# Designing an antibody against an Alistipes cupin domain

How can antibody loops satisfy a surface that mixes greasy and charged side chains? On this cupin type-2 domain-containing protein from Alistipes sp., aromatic and aliphatic strand residues lie among acids, bases and histidines, and covering a polar group without giving it a partner costs energy. Every structure and binding effect described here is computed, not measured.

Target sequence: MERTKAYKYLALASGFRNAKAEPFEVTVEPNDQPIHLNTHPDQEFNLVLVGSLQLQIAGNDIILNEGDSIYFDASKPHGMKALNNKNVKFLAIII

Starting antibody Fv: VH: EVQLVESGGGLVQPGGSLRLSCAASGFTISDFDMHWVRQAPGKGLEWVASIDPDDDSTSYADSVKGRFTISADTSKNTAYLQMNSLRAEDTAVYYCARGGEGYPPVGNSLAYWGQGTLVTVSS VL: DIQMTQSPSSLSASVGDRVTITCRASQSRVKRVAWYQQKPGKAPKLLIYSTISLQSGVPSRFSGSRSGTDFTLTISSLQPEDFATYYCQQEKDDPWTFGQGTKVEIK

Predicted structure:
């Protein structure tokens, strides 16, 4: 299976030294690949700004629409996909 | 299968120029950050330059700013490193690398590398 | 710029040994590192990303950990194919700095 998904992201606080939280604006483009699962030793908060997001986390499949948020243990396998063949944009805060 | 193939290395005199190419296959370069990393003979790894081919934003190591230009041609699925005003200390194997999948922190690592192309700057 | 200081610069070990390589970040804002393996005449290969995450296809004898600004690559049972030079790389900011490398030699 080819791994072709790429997130576009922008660090929102890169100038703040020793930040405890790392906020990003993330854009996910629609694609026809299976959701790629990642792990990292963090907690993560997501807030959907535009579009709809499919989040797979620890074997659960969750749909987030504009204005929806979630907070989860990012050390569990998780991955994201854009829904409805449209870009999704969300705020991610990595702690 | 992801592959990166560098070309364009060779012997050049100080003050000269070379253009390196990194032909990518198995993925679309506009979806990932692309990087050049170099390694002088017997030395460690040194990051040189990065580009996001989607918006052409770039960054450079201080040692090469003003002399090197990274670029991408998405229609050819190829990244480039234009090296001008070459110096003896630029002698190295130059690797092309692709960022990882996902957003930070997973997207900041160099997940795939080419086999490198040798640049020798000597009189 | 963020400096990454690796230790030791080299080591010799026997097949089956547990090997530990440490990389210290100059700034506490570095929370994640990547680890690379490089064999002579070859390109580097990503082993570990995000401090703890094993790249696909990498044997499970490789692991990563963090304590404060110290990041550790561990090889639980050294194999003959593990003789190589290992590099850490901080994942916080450009310039994307690497450690100086650790050469692992098999006795």
């Amino acid at each position: 299976m080819e791994r072709t998904k790429a997130y576009k992201y922008l660090a929102l606080a890169s100038g703040f030294r020793n930040a405890k939280a790392e906020p990003f604006e993330v854009t996910v483009e629609p694609n026809d690949q299976p959701i790629h699962l990642n792990t990292h030793p963090d907690q993560e908060f997501n807030l959907v700004l535009v579009g709809s997001l499919q989040l797979q986390i620890a074997g659960n499949d969750i749909i987030l629409n504009e204005g929806d948020s979630i907070y989860f243990d990012a050390s569990k396998p998780h991955g994201m996909k854009a829904l409805n063949n449209k870009n999704v944009k969300f705020l991610a805060i990595i702690i | 299968e992801v592959q990166l193939v560098e070309s364009g290395g060779g012997l050049v005199q100080p003050g000269g120029s070379l253009r390196l190419s990194c032909a990518a296959s198995g993925f679309t370069i506009s979806d990932f950050d692309m990087h050049w990393v170099r390694q002088a003979p017997g030395k460690g790894l040194e990051w040189v330059a990065s580009i996001d081919p989607d918006d052409d934003s770039t960054s450079y190591a201080d040692s090469v700013k003003g002399r090197f230009t990274i670029s991408a041609d998405t229609s050819k699925n190829t990244a480039y490193l234009q090296m001008n005003s070459l110096r003896a200390e630029d002698t190295a194997v130059y690797y092309c690398a692709r960022g990882g999948e996902g957003y930070p922190p997973v997207g900041n690592s160099l997940a795939y590398w080419g086999q490198g192309t040798l640049v020798t700057v000597s009189s | 710029d963020i400096q990454m200081t690796q230790s030791p610069s080299s080591l010799s070990a026997s097949v089956g040994d547990r090997v530990t390589i440490t990389c210290r970040a100059s700034q506490s804002r570095v929370k994640r590192v990547a680890w690379y393996q490089q064999k002579p005449g070859k390109a580097p290969k990503l082993l570990i990303y995000s401090t703890i995450s094993l790249q696909s296809g990498v044997p499970s004898r490789f692991s990563g950990s963090r304590s404060g600004t110290d990041f550790t690559l561990t090889i639980s049972s050294l194999q003959p194919e593990d003789f190589a030079t290992y590099y850490c790389q901080q994942e916080k900011d450009d310039p994307w700095t690497f450690g100086q490398g650790t050469k692992v030699e098999i006795k």

Binder residues are marked HC (heavy chain) or LC (light chain), numbered sequentially along each chain; unmarked residues belong to the target. Each step edits the reference, the best design so far.

## CDR-H3 and the surrounding loops

Step 1 combines HC D52K, Y103V and P105Y. HC Asp52, in CDR-H2, forms a salt bridge with Lys8. In CDR-H3, HC Tyr103 rests against Tyr7, Tyr9, Val26 and Met80 and hydrogen-bonds to Glu44, while HC Pro105 meets His40. Predicted binding is about the same, and the reference stays. The binder shifts and loses the Lys8 bridge, but HC Tyr105 now reaches Tyr9, Phe24, Val26 and Glu44. One tyrosine seems to substitute for the other.

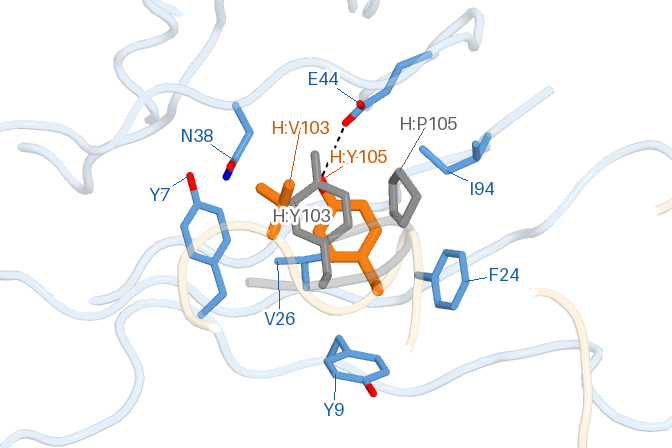
HC P105Y and Y103V near Tyr9, Phe24 and Glu44, with the old binder overlaid on the new pose; old side chains are gray, new ones orange and target residues blue. Throughout, dashed lines are the polar contacts of just the one model drawn; the text counts only contacts that most of the models share.

Step 2 makes HC Y103F with LC R32T and I52N. Besides the hydroxyl that binds Glu44, this removes the salt bridges of LC Arg32 (CDR-L1) to Glu22 and Asp42, and the contact of LC Ile52 (CDR-L2) with Pro41. The set is predicted to be harmful, and no reliable placement emerges. Any of these losses could be responsible.

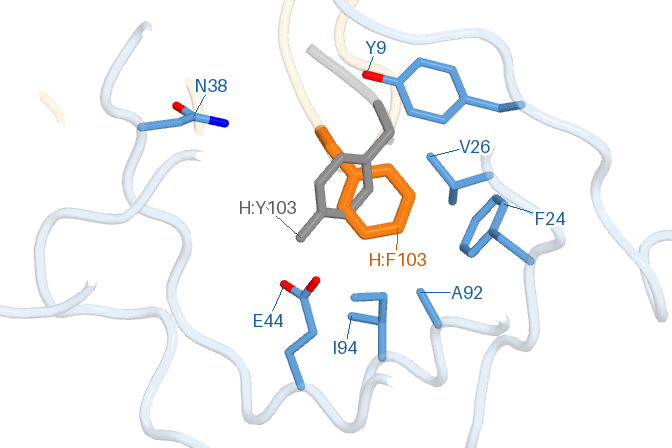
HC Y103F among Tyr9, Val26 and Glu44.

In step 3, the edits are HC D31E, HC P104Q and LC S50D. HC Asp31 (CDR-H1) grazes Thr4, HC Pro104 lies against Tyr9 and Phe24, and LC Ser50 meets His40. Predicted binding is weaker. With the arrangement uncertain, contacts cannot explain why.

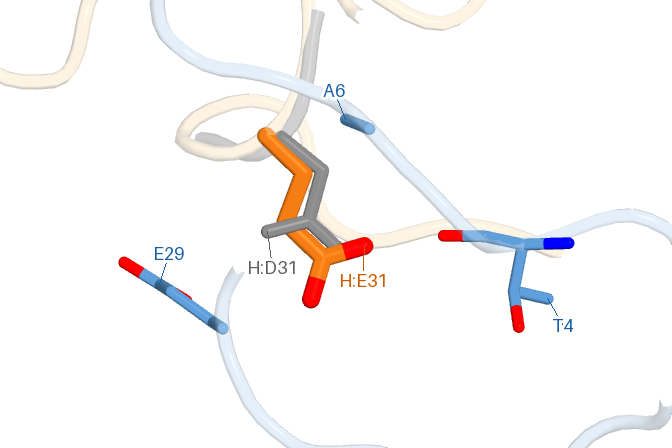
HC D31E near Thr4 and Ala6, overlaid on the reference pose.

Step 4 tests HC G102L alone, where the glycine only brushes Lys5, Tyr7 and Tyr9. The edit is predicted to destabilize the complex, leaving its geometry unresolved. The loop may need glycine's small size or backbone freedom.

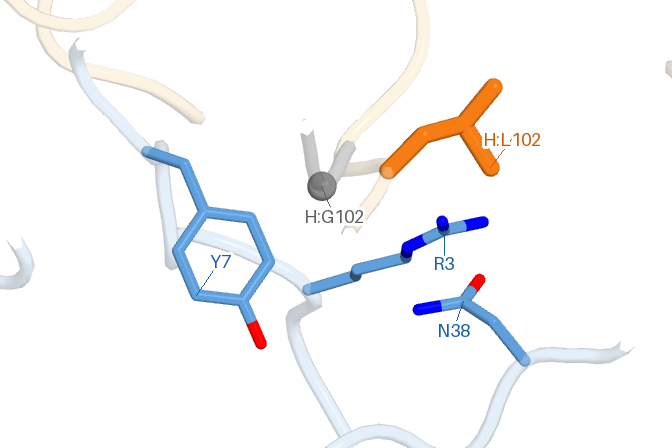
HC G102L near Arg3, Tyr7 and Asn38, overlaid on the reference pose.

Step 5 pairs HC E101D with LC R32K, altering the salt-bridge partners of Arg3 and of Glu22 and Asp42, respectively. Predicted binding weakens, with no dependable pose. Both charges survive, so reach or geometry may matter at one or both sites.

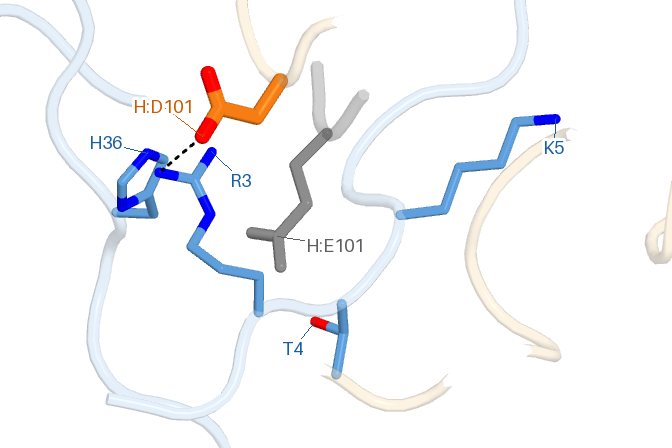
HC E101D near Arg3, Lys5 and His36.

Step 6 introduces HC G107Y and LC S53Y. The glycine has no lasting target contact, while the serine hydrogen-bonds to Thr39, including its backbone. The pair is predicted to be harmful, and the binder's position is uncertain. Crowding or lost hydrogen bonds could account for this.

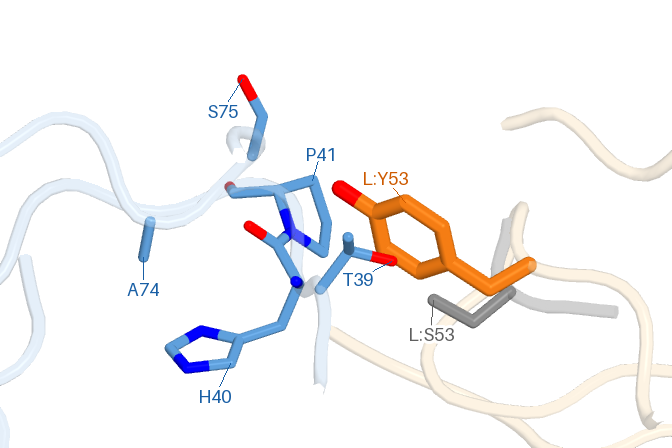
LC S53Y near Thr39, His40 and Pro41, overlaid on the reference pose.

## CDR-L1 and the acidic patch

Step 7 makes LC K31R and R32Y. LC Lys31 hydrogen-bonds to the backbone of Ala19 and Lys20, and LC Arg32 bridges Glu22 and Asp42. Predicted binding is stronger, and this becomes the reference. LC Arg31 takes over both acids while holding the Lys20 backbone. LC Tyr32 lies against His40 and Pro41 and hydrogen-bonds to His40 and Asp42. Together they appear to preserve the charge pairing while adding ring contacts.

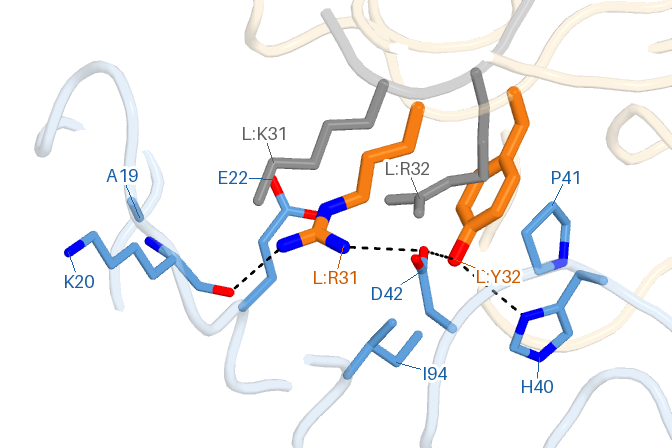
LC K31R and R32Y beside Glu22, His40, Pro41 and Asp42.

Step 8, LC R31N, replaces the arginine that links Lys20, Glu22 and Asp42. Predicted binding is far weaker, and no trustworthy pose results. Short, neutral asparagine presumably cannot serve both acids.

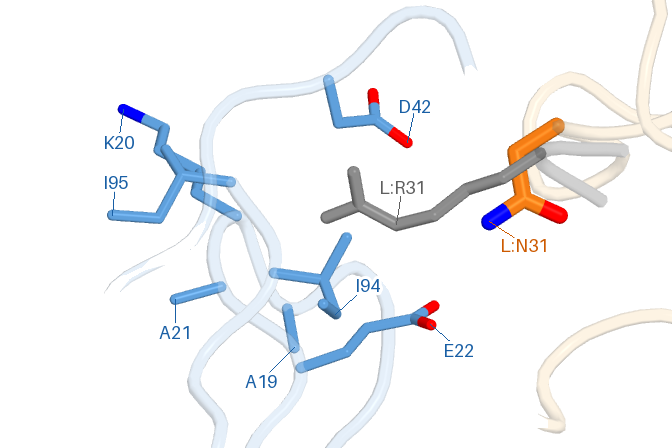
LC R31N near Lys20, Glu22 and Asp42.

Step 9 changes that same arginine by LC R31Y and adds HC E101L and Y103W. HC Glu101 now touches His36, and HC Tyr103 binds Glu44 amid Tyr7, Val26, Met80 and Phe90. The combination is predicted to destabilize the complex greatly, and its structure is doubtful. Losing the positive charge may suffice, though tryptophan could also fit poorly.

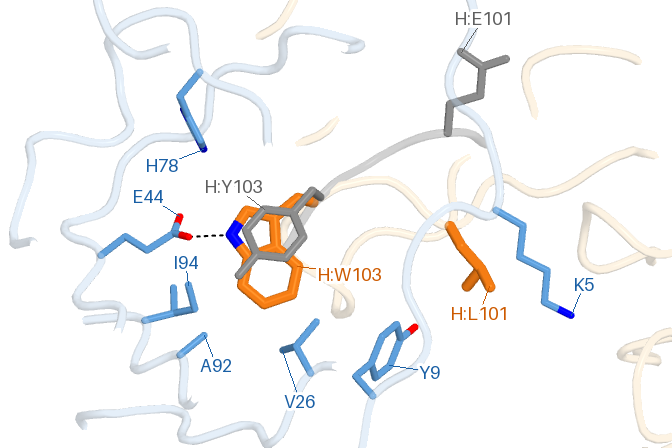
HC Y103W and E101L with Lys5, Tyr9, Val26 and Glu44.

## The CDR-H3 tip and CDR-L3

Step 10 is HC P104T, at a proline now only lightly touching His40, Glu44 and Ile94. The edit is predicted to be helpful and is carried forward. HC Thr104 touches Asn38 and makes a backbone hydrogen bond to Tyr9. HC Glu101 gains a backbone bond to Asn38, although some CDR-L1 contacts lapse. Replacing proline frees a backbone NH and relaxes the loop, which may let it seat better.

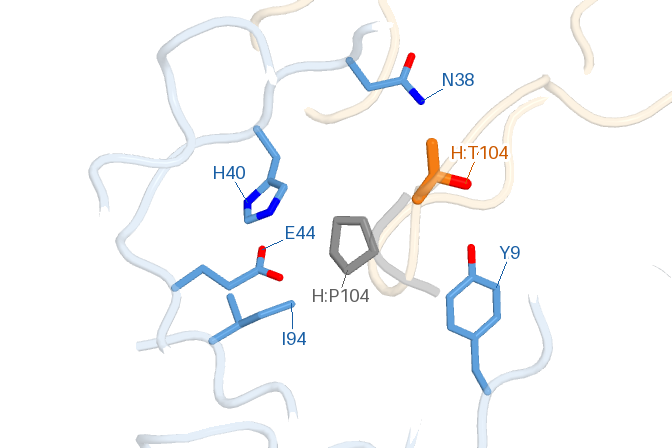
HC P104T near Tyr9, Asn38 and His40.

Step 11 tries LC K92R in CDR-L3, where the lysine pairs with Glu22. Predicted binding is weaker. Arginine keeps the salt bridge, LC Tyr32 gains hydrogen bonds and HC Pro105 loses Ile94; these changes offer no clear explanation.

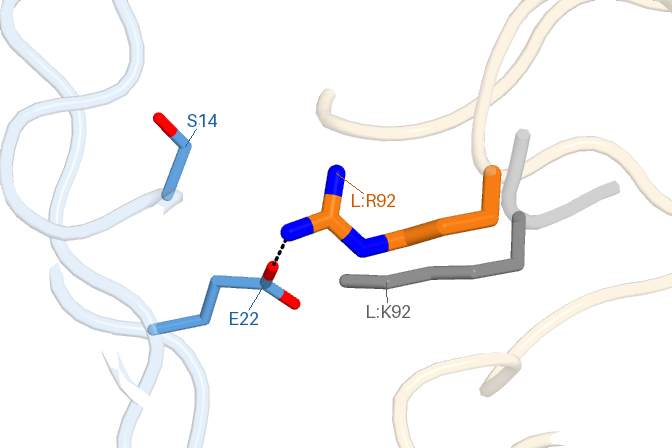
LC K92R with Ser14 and Glu22.

Step 12 repeats LC K92R, at the Glu22 bridge, alongside HC V106L and LC E91Y. HC Val106 touches His40 and Ile94, while LC Glu91 has no persistent target contact. The trio is predicted to stabilize the complex and becomes the reference. HC Leu106 spans Glu22 and Ile94, LC Arg92 keeps the bridge, and LC Arg31 regains the Lys20 backbone. LC Tyr91 makes no steady contact. Since LC K92R alone is unfavorable, the gain probably involves leucine's longer reach or the removal of an acid from a binder facing acidic residues.

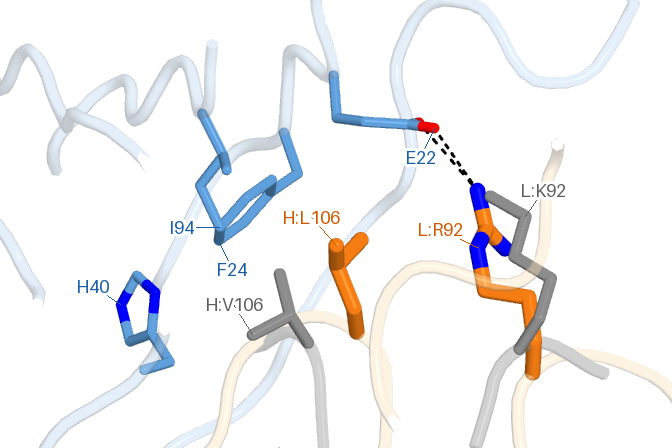
HC V106L and LC K92R near Glu22, Phe24 and Ile94.

## CDR-H3 along the target's strands

Step 13 combines HC G102E and LC R31E. The glycine skims Tyr7, Tyr9, His36 and Asn38; the arginine bridges Glu22 and Asp42. Predicted binding is much weaker, with no credible pose. Repulsion from the two acids is plausible, but the glycine edit may contribute.

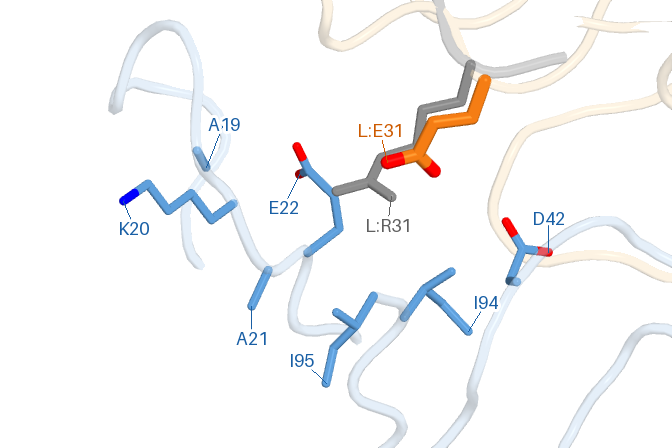
LC R31E near Lys20, Glu22 and Asp42.

Step 14 makes HC G102S at that lightly contacting glycine, with LC R92K at the Glu22 bridge. The pair is predicted to be very harmful. HC Ser102 forms backbone hydrogen bonds with Tyr7 and Tyr9, and the bridge survives, but HC Glu101 loses His36 and Asn38. Even a small side chain may rearrange the loop, though neither edit is isolated here.

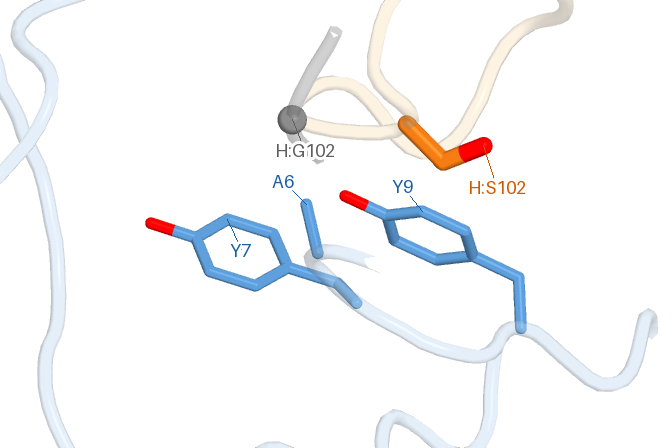
HC G102S near Ala6, Tyr7 and Tyr9, with the old binder overlaid on the new pose.

Step 15 applies HC G102W alone to the glycine beside Tyr7 and His36. Predicted binding becomes far weaker. Tryptophan reaches His36, but the binder shifts, HC Glu101 loses His36 and Asn38, and HC Tyr103 loses Val26. The new contact apparently comes at its neighbors' expense.

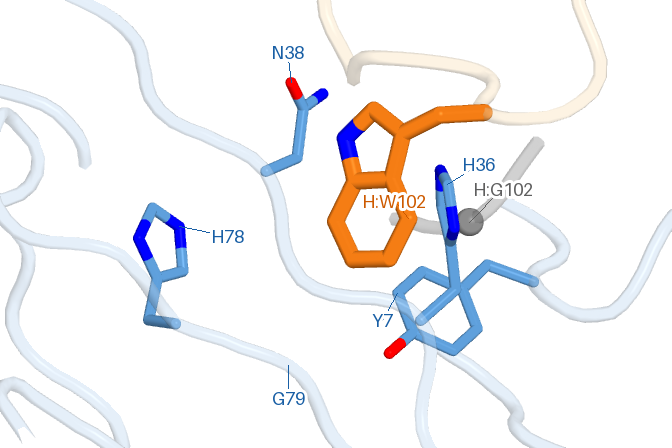
HC G102W near Tyr7, His36 and Asn38.

Step 16 makes HC E101Y, Y103T and L106T. HC Glu101 holds His36 and Asn38, HC Tyr103 binds Glu44 within a pocket that includes Tyr9, Phe24, Val26 and Met80, and HC Leu106 covers Glu22 and Ile94. These edits are predicted to destabilize the complex severely. In the shifted pose, HC Thr103 retains only Tyr7 and a backbone bond to Tyr9, and the other new residues hardly reach the target. Emptying the pocket is a likely contributor.

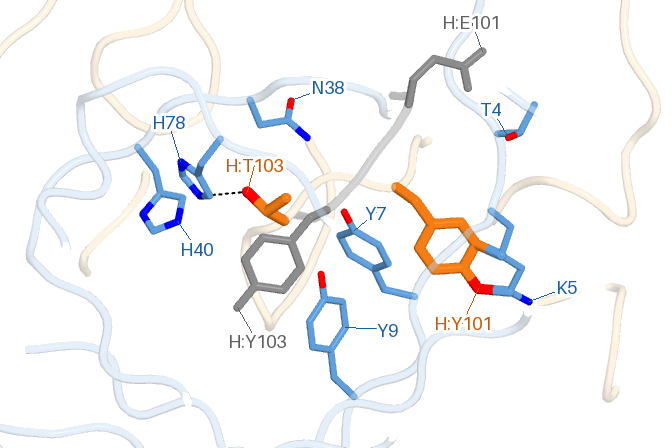
HC Y103T and E101Y near Thr4, Tyr7 and Tyr9.

## What the target asks of a binder

The best design comes from step 12 and carries HC P104T and V106L with LC K31R, R32Y, E91Y and K92R. Its interface is modelled with confidence, and its predicted binding is far stronger than the starting antibody's.

Final sequence: VH: EVQLVESGGGLVQPGGSLRLSCAASGFTISDFDMHWVRQAPGKGLEWVASIDPDDDSTSYADSVKGRFTISADTSKNTAYLQMNSLRAEDTAVYYCARGGEGYTPLGNSLAYWGQGTLVTVSS VL: DIQMTQSPSSLSASVGDRVTITCRASQSRVRYVAWYQQKPGKAPKLLIYSTISLQSGVPSRFSGSRSGTDFTLTISSLQPEDFATYYCQQYRDDPWTFGQGTKVEIK

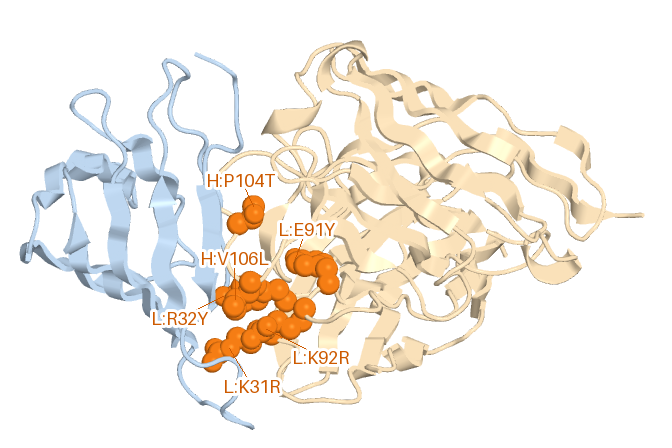
The final complex, with the target pale blue, the binder pale orange and side chains that differ from the start as orange spheres.

The predictions favor a tyrosine, here HC Tyr103, that fills the hydrophobic strand pocket and hydrogen-bonds to Glu44. Around it they favor glycine at HC 102, threonine over proline at HC 104, and an aliphatic residue at HC 106 against Ile94. The Glu22 and Asp42 patch suits a long cation at LC 31, with LC Tyr32 covering His40 and Pro41 and a basic residue at LC 92. The final model also pairs heavy-chain aspartates with Arg3, Lys5 and Lys8, and LC Ser53 with Thr39.

The predictions disfavor adding a side chain at HC 102, removing the positive charge at LC 31, and vacating the tyrosine pocket without a replacement. Even swaps that conserve charge can weaken predicted binding.